# Mutating a nanobody against YafP

The target is the bacterial putative N-acetyltransferase YafP.

Target sequence: MHEKNQIEIRSATVADYDALADVMFDAVRHGPSAYTEEQRQAWVPQPRRGVDWVERLSSQSIFVAANSSEVVGFMSLAEAGYIDFAYIRPSAQGTGVFRRLYESIEKLSQQNGETRLWVHASLMAQPAFAAMGFAIKKKEVVQIGEQSLDRFEMEKRIGIH

Starting nanobody, numbered sequentially along the chain: QVQLQESGGGLVQAGGSLRLSCAASGSLSDFYLVGWYRQAPGKEREQVAGIFRNGIEAYADSVKGRFTISRDNDTVYLQMNSLKPEDTAVYYCAARTKPSLRPSGEYDYWGQGTQVTVSS

The two are predicted to dock like this:
């Protein structure tokens, strides 16, 4: 049987913001992870909500991946070429959604005149960004509550080509 | 220089409605974010709702669907419907003039608060 679960890429609206938090929660708490349960709980104890979440997202350009039923992924671009969020539900991982979201971010960044994109990638996200041409600039440890999480600062130069 | 004054609090039975107002001595249109906080006895102050200069509204999960924030030129309103005893608190209006690039929690101006009591 061939199911038509057409995933479309579009810009987010404020009405999406709670669903984006749910995607992030799902990806961090239910997906494959190199972090312990304690680390994941400290990172995303619950889906984000409220004024602080809206303020953080409303200052960014956000693309969502959605089918007819739900949002399954998103990626956001903050100032100075910074990718702040990149999350895909476990159910949609490995289906090319990450690349499609990234291509929208890169196109927008080029339109904005950015020559560099950069991100703080989790252990799980690092391979996906590497596949998009990002290189590790720095390995770092971040403190969240009582937990320490390894992550990578990664960057990609864009523009010419 | 800006003073915020809340009004509209009071006693109401569960299931009832109240409308809070927050008036500024200056223009509220100059603020980036105007919000409502509440604090129940023995509990920490929590964000309830906010309205941004561009008109975007945001709500805490506990009040979404029941409370509506809105703005007139110099007044911000919080319409509170389907009130529950757990909504009992002192409600504060707060305003910030600039976007936060830091963790939230610092507002430039705070009102004195208005008591909302919801009886069962």
């Amino acid at each position: 049987m061939h199911e038509k679960n057409q995933i479309e890429i579009r810009s987010a609206t404020v009405a999406d913001y709670d669903a984006l938090a749910d995607v992030m929660f799902d990806a961090v708490r239910h997906g494959p992870s190199a972090y312990t349960e304690e680390q994941r709980q400290a990172w995303v104890p619950q889906p984000r909500r409220g004024v602080d979440w809206v303020e953080r997202l409303s200052s960014q350009s956000i693309f969502v991946a959605a089918n007819s039923s739900e949002v399954v992924g998103f990626m956001s671009l903050a100032e100075a070429g910074y990718i702040d969020f990149a999350y895909i539900r476990p159910s949609a991982q490995g289906t090319g959604v990450f690349r499609r979201l990234y291509e929208s971010i890169e196109k927008l960044s080029q339109q904005n005149g950015e020559t560099r994109l950069w991100v703080h990638a989790s252990l799980m996200a690092q391979p996906a960004f590497a596949a998009m041409g990002f290189a590790i600039k720095k390995k770092e440890v971040v403190q969240i509550g009582e937990q320490s999480l390894d992550r990578f600062e990664m960057e990609k130069r864009i523009g010419i080509h | 220089q800006v003073q915020l004054q809340e009004s509209g609090g009071g006693l109401v039975q569960a299931g009832g409605s109240l409308r809070l107002s927050c008036a500024a001595s200056g223009s509220l249109s100059d603020f980036y974010l105007v919000g409502w906080y509440r604090q129940a006895p023995g509990k920490e102050r929590e964000q309830v709702a906010g309205i941004f200069r561009n008109g975007i509204e945001a709500y805490a999960d506990s009040v979404k669907g029941r409370f509506t924030i809105s703005r007139d030129n110099d007044t911000v309103y919080l319409q509170m419907n389907s009130l529950k005893p757990e909504d009992t608190a002192v409600y504060y209006c707060a305003a910030r003039t600039k976007p936060s690039l830091r963790p939230s929690g610092e507002y430039d101006y705070w009102g004195q608060g208005t008591q909302v009591t919801v009886s069962s």

Every structure and binding outcome described here is predicted by computation rather than measured.

## CDR2 and CDR1 at the target surface

Q: The binder's Tyr59, in CDR2, only grazes target Gly50. Does Tyr59→Leu tend to improve or spoil predicted binding?

A: It seems to do neither, so the starting design remains the baseline. Leucine grazes Gly50 too, which suggests that the ring adds little here. Binder Asp61 also comes near the like-charged target Asp18, with no evident net cost.

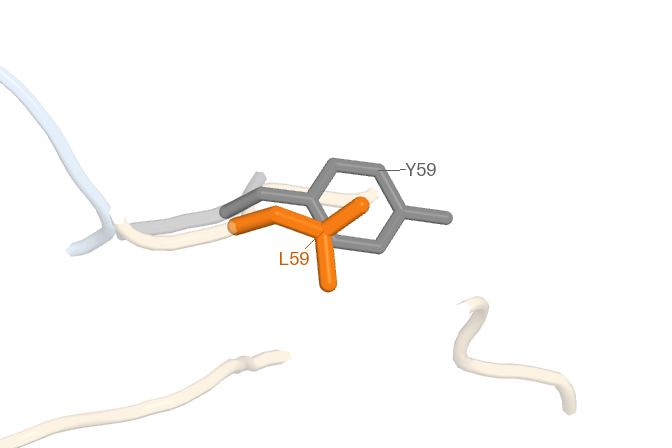
Tyr59→Leu, with the old side chain gray and the new one orange; target residues, blue in the close-ups, are too distant to appear here. These views use one predicted model apiece and draw its polar contacts as dashes; some don't hold up in repeat predictions, and the text doesn't count them.

Q: In CDR1, the binder's Tyr32 rests against target Glu55. Does Tyr32→His weaken binding?

A: No, predicted binding looks unaffected, and the baseline keeps tyrosine. Histidine forms a hydrogen bond to Glu55, so the smaller ring may make up in polar contact what it gives up in packing.

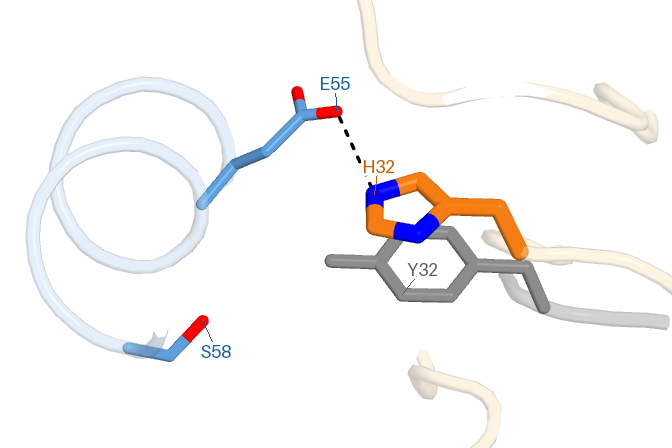
Tyr32→His beside target Glu55 and Ser58.

Q: The binder's Phe52, in CDR2, lies against target Val54 and Glu55. Does Phe52→Gly represent an improvement in binding?

A: No, it is a large predicted regression and is discarded. The variant cannot be placed reliably on the target. Glycine has no side chain, so the likely cause is the loss of a nonpolar surface that covers this part of the target helix.

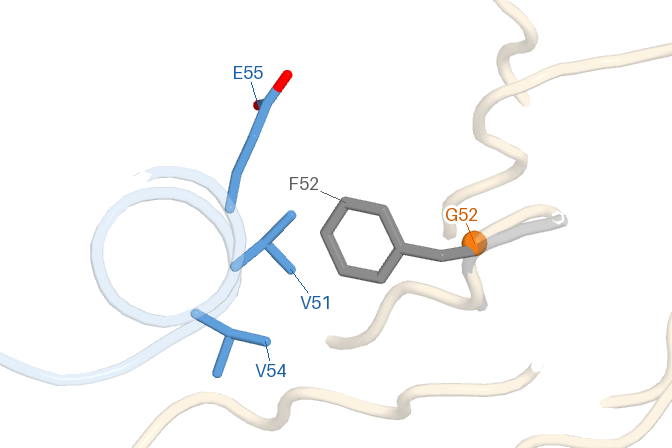
Phe52→Gly laid onto the baseline pose, with target Val51, Val54 and Glu55.

Q: Tyr32→Arg replaces the binder's ring against target Glu55 with a flexible, positively charged side chain. How would you characterise the binding outcome?

A: Predicted binding is impaired, and tyrosine stays. No dependable binding arrangement emerges. Although arginine could in principle pair with glutamate, an opposite charge seems to be no substitute for a ring at this position.

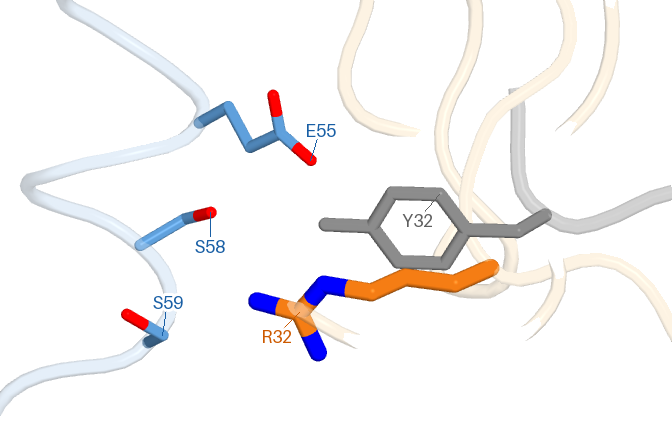
Tyr32→Arg with target Glu55, Ser58 and Ser59.

Q: The binder's Gly50, in CDR2, makes slight contact with target Val51. Does Gly50→Asp weaken or strengthen the association?

A: It greatly weakens the modelled association and is dropped. The binder's placement becomes uncertain. Aspartate probably crowds the space next to Val51, where a charge would shed water and receive nothing in return from the nonpolar valine.

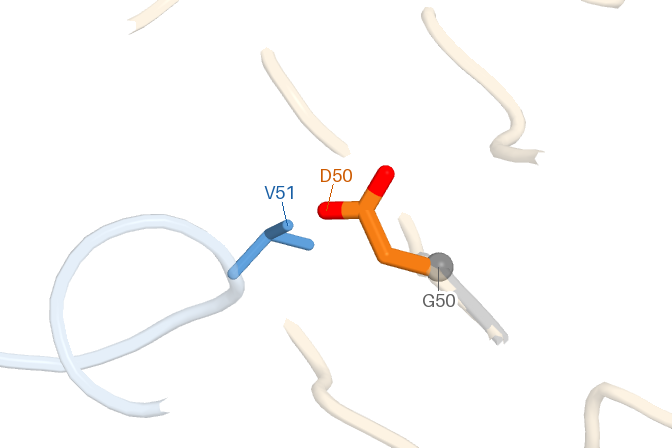
Gly50→Asp superimposed on the baseline pose, beside target Val51.

## CDR3 and CDR2 around target Glu55

Q: In CDR3, the binder's Arg96 forms a salt bridge with target Glu55. What does Arg96→Asn do to affinity?

A: It reduces predicted affinity, so arginine is retained. The modelled complex is too uncertain to assign new contacts. Asparagine is shorter and neutral, making the lost salt bridge the likely explanation.

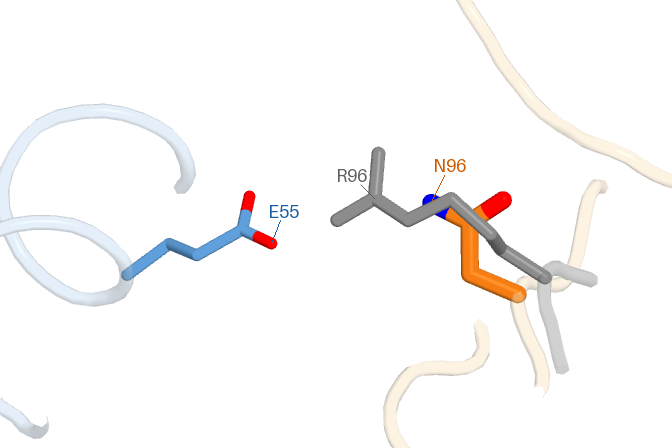
Arg96→Asn with target Glu55.

Q: Phe52→Tyr adds a hydroxyl to the binder ring that sits against target Val54 and Glu55. Does this tend to improve or spoil binding?

A: It spoils predicted binding severely, and phenylalanine stays. The variant finds no convincing position on the target. The site may lack room for the hydroxyl, or may bury it without a hydrogen-bond partner.

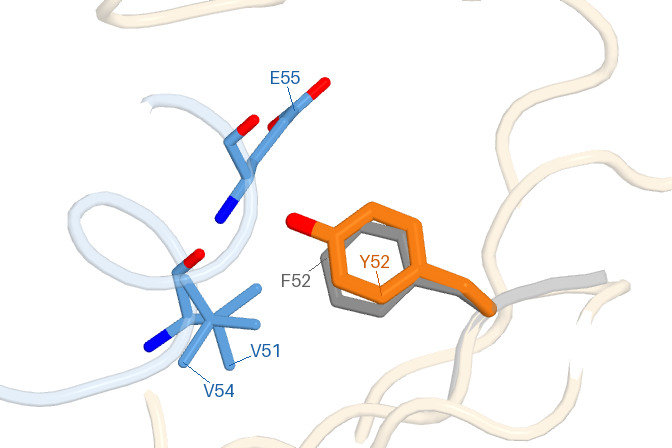
Tyr in place of Phe52, laid onto the baseline pose with target Val51, Val54 and Glu55.

Q: The binder's Leu101, in CDR3, has no consistent contact with the target. Does Leu101→Trp weaken binding?

A: Yes, it is predicted to, and the mutation is left behind. The variant has no reliable pose, and the contacts do not explain the loss. One possibility is that the bulky ring disturbs the shape of CDR3.

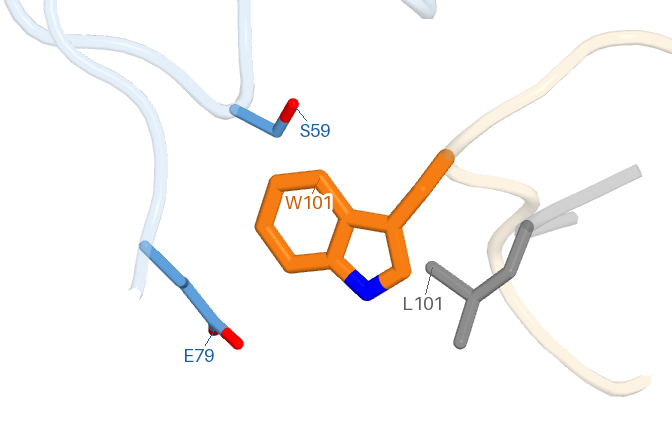
Leu101→Trp with target Ser59 and Glu79.

Q: Phe52→Leu puts a smaller nonpolar side chain where the binder's ring meets target Val54 and Glu55. Is this variant an improvement?

A: No, it is a predicted regression, though milder than with glycine or tyrosine, and the baseline stands. Leucine still lies against Glu55 but loses the packing with Val54. Nonpolar character appears to do part of the job, with phenylalanine's size and shape supplying the rest.

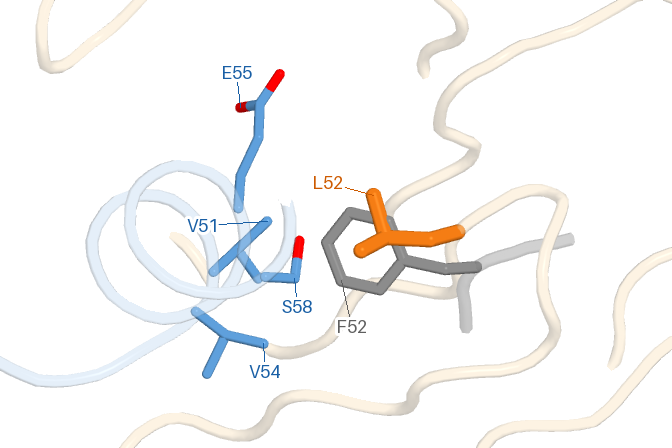
Phe52→Leu among target Val51, Val54, Glu55 and Ser58.

Q: The binder's Pro103, in CDR3, makes no lasting contact with the target. How would you characterise the binding outcome of Pro103→Gly?

A: Predicted binding improves, and this variant becomes the baseline. Gly103 lightly brushes target Asp52 and Glu55, while binder Asp61 approaches the like-charged target Asp18. These contacts hardly account for the gain. Removing proline's constraint on the backbone may let the loop settle more comfortably against the helix.

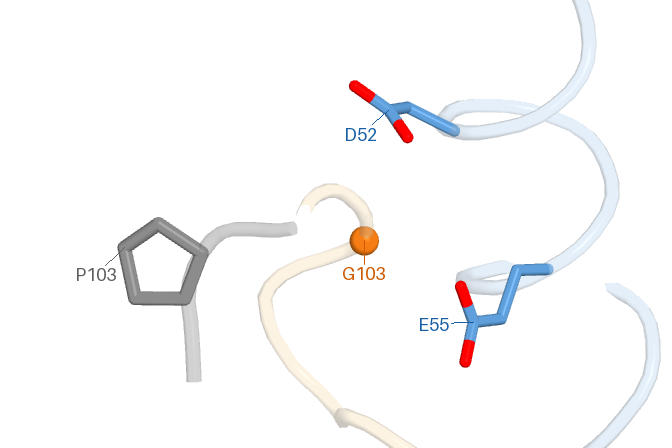
Pro103→Gly with target Asp52 and Glu55, the earlier binder laid onto the new pose.

## The CDR loops along the target helix

Q: The binder's Tyr32 leans on target Glu55, and its Ser100 shares a backbone hydrogen bond with that residue. Does Tyr32→Arg/Ser100→Asn weaken or strengthen the association?

A: It weakens the computed association, and neither mutation is kept. Asn100 preserves the backbone bond, whereas Arg32 has no stable target contact. Arginine is the likelier cause, since it also impairs predicted binding on its own in the starting design.

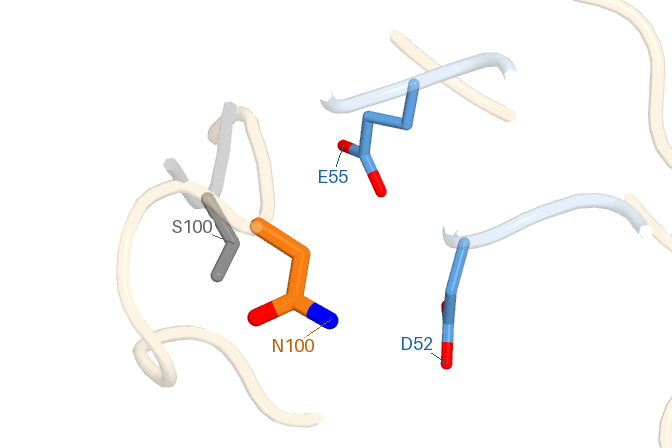
The Ser100→Asn mutation of this pair, with target Asp52 and Glu55.

Q: Tyr32→Asp exchanges the binder's ring at target Glu55 for a short acidic side chain. What does it do to affinity?

A: It sharply reduces predicted affinity and is rejected. No trustworthy pose is found. Aspartate presumably sacrifices the ring's packing while setting one negative charge near another.

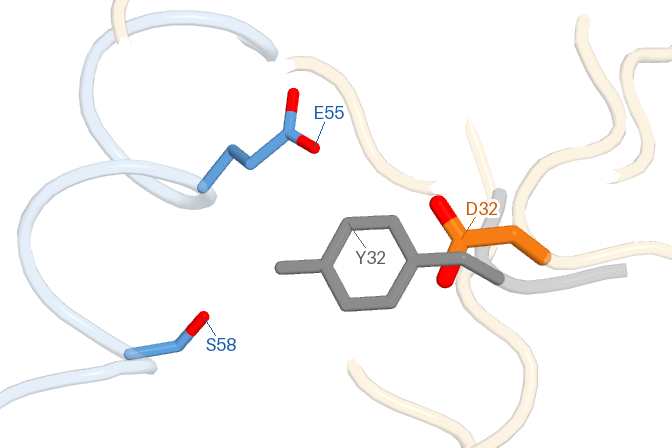
Tyr32→Asp with target Glu55 and Ser58.

Q: Tyr32→Met offers a flexible, nonpolar chain in place of the binder's ring against target Glu55. Does it tend to improve or spoil binding?

A: It spoils predicted binding badly, so tyrosine again stays. The binder's position is left unresolved. With histidine tolerated and arginine, aspartate and methionine all disfavored, position 32 seems to need a flat aromatic ring more than any particular charge or hydrophobicity.

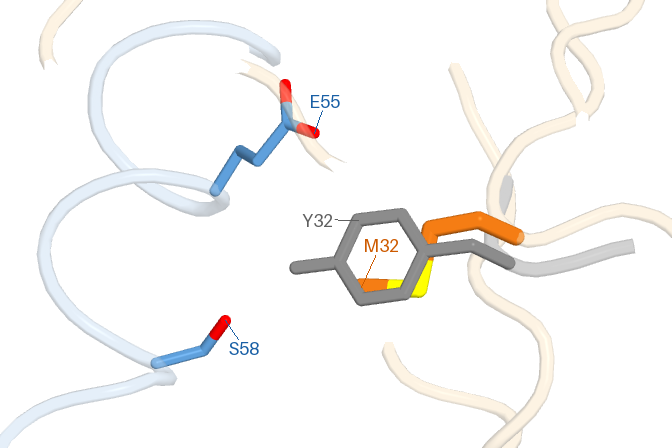
Tyr32→Met with target Glu55 and Ser58.

Q: The binder's Ala58, in CDR2, nestles against target Val51 and Val54. Does Ala58→Gly weaken binding?

A: No, it strengthens predicted binding, and Gly58 joins Gly103 in the baseline. Glycine only skims the two valines, so its own contacts do not explain the result. Losing the methyl group may allow neighboring binder residues to fit the helix better.

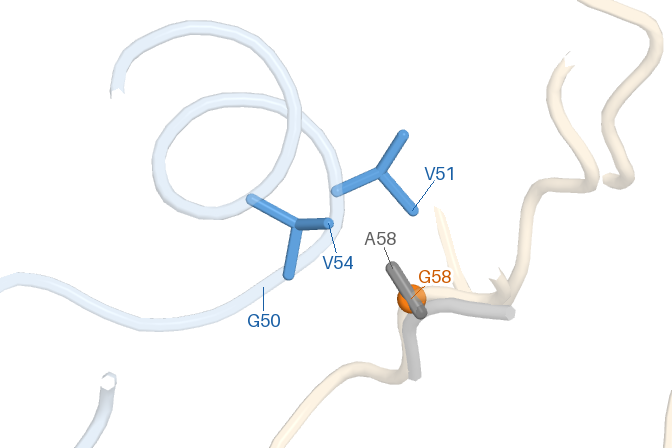
Ala58→Gly with target Gly50, Val51 and Val54.

## The loops facing target Asp52 and Glu55

Q: The binder's Ser104, in CDR3, just reaches target Asp52. Does Ser104→Pro represent an improvement in binding?

A: No, predicted binding is neither better nor worse, and serine remains. Proline makes fuller contact with Asp52, but that packing may be worth little or be offset by a stiffer backbone.

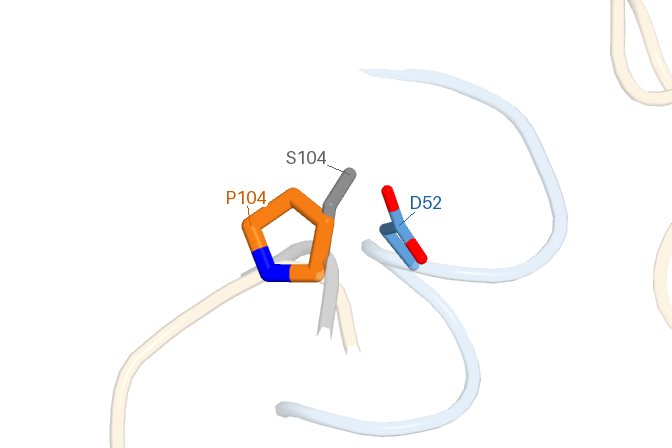
Ser104→Pro beside target Asp52.

Q: Ser104→Asp places an acid where the binder's serine grazes target Asp52. How would you characterise the binding outcome?

A: Predicted binding is essentially unchanged, and the baseline holds. Asp104 makes no persistent target contact. It may avoid repulsion by staying clear of Asp52, and serine's light contact appears dispensable.

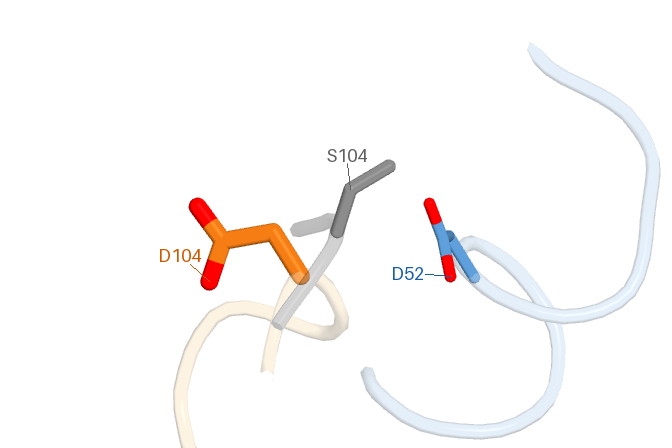
Ser104→Asp with target Asp52.

Q: The binder's Ser100 has a backbone hydrogen bond with target Glu55. Does Ser100→Asn alone weaken or strengthen the association?

A: It is predicted to do neither and is not adopted. The bond persists with asparagine, as is reasonable for a main-chain interaction. This supports the inference that Arg32 causes the loss in Tyr32→Arg/Ser100→Asn.

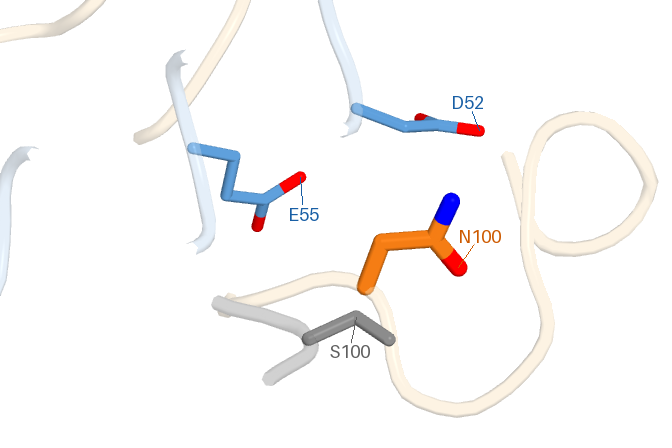
Ser100→Asn with target Asp52 and Glu55.

Q: The binder's Tyr32 rests on target Glu55, while its Ser104 brushes target Asp52. What does Tyr32→His/Ser104→Gly do to affinity?

A: It raises predicted affinity, and both mutations enter the baseline. His32 forms a hydrogen bond to Glu55, and Gly104 adds a backbone hydrogen bond to the same residue, perhaps because glycine lets the loop turn toward it. Histidine alone is neutral in the starting design, but Gly104 is never tried alone, so the gain belongs to the pair.

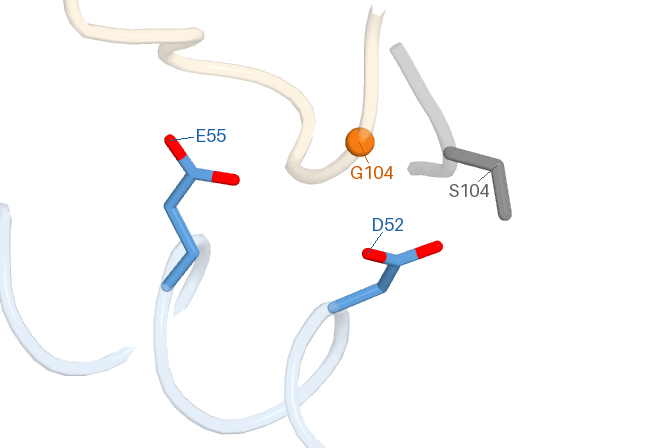
The Ser104→Gly mutation of this pair, with target Asp52 and Glu55.

## The interface as a whole

The best design carries Tyr32→His/Ala58→Gly/Pro103→Gly/Ser104→Gly. Its predicted binding is far better than that of the starting nanobody, although confidence in the modelled interface is moderate.

Its sequence: QVQLQESGGGLVQAGGSLRLSCAASGSLSDFHLVGWYRQAPGKEREQVAGIFRNGIEGYADSVKGRFTISRDNDTVYLQMNSLKPEDTAVYYCAARTKPSLRGGGEYDYWGQGTQVTVSS

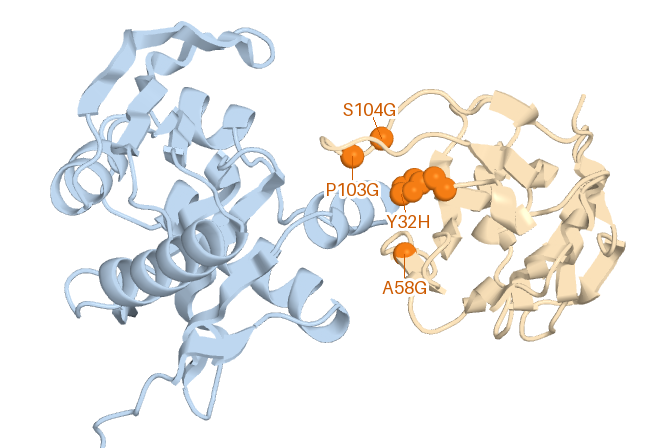
The whole final complex, with the target pale blue, the binder pale orange and the side chains that differ from the start as orange spheres.

The predictions favor a binder that surrounds target Glu55 with polar partners: a salt bridge from Arg96, a hydrogen bond from His32, and backbone hydrogen bonds at positions 100 and 104. Position 32 does best with a ring, either tyrosine or histidine, while position 100 accepts serine or asparagine.

They also favor close nonpolar cover for target Val51 and Val54, with phenylalanine the best residue tried at binder position 52. Binder Leu33 and Gln47 lie against Val51 as well, and Ile56 meets target Val14. Binder Asp61 and Lys64 form salt bridges with target Arg49 and Asp18, respectively. These supporting positions are never mutated, so their preferences remain open. Glycine is favored at binder positions 58 and 103, and at 104 together with His32, possibly because it gives the loops room and freedom to fit the helix.

The binder changes that the predictions disfavor are shrinking Phe52 or adding a hydroxyl to it, putting arginine, aspartate or methionine at 32, introducing aspartate at 50 or tryptophan at 101, and giving up the Arg96 salt bridge.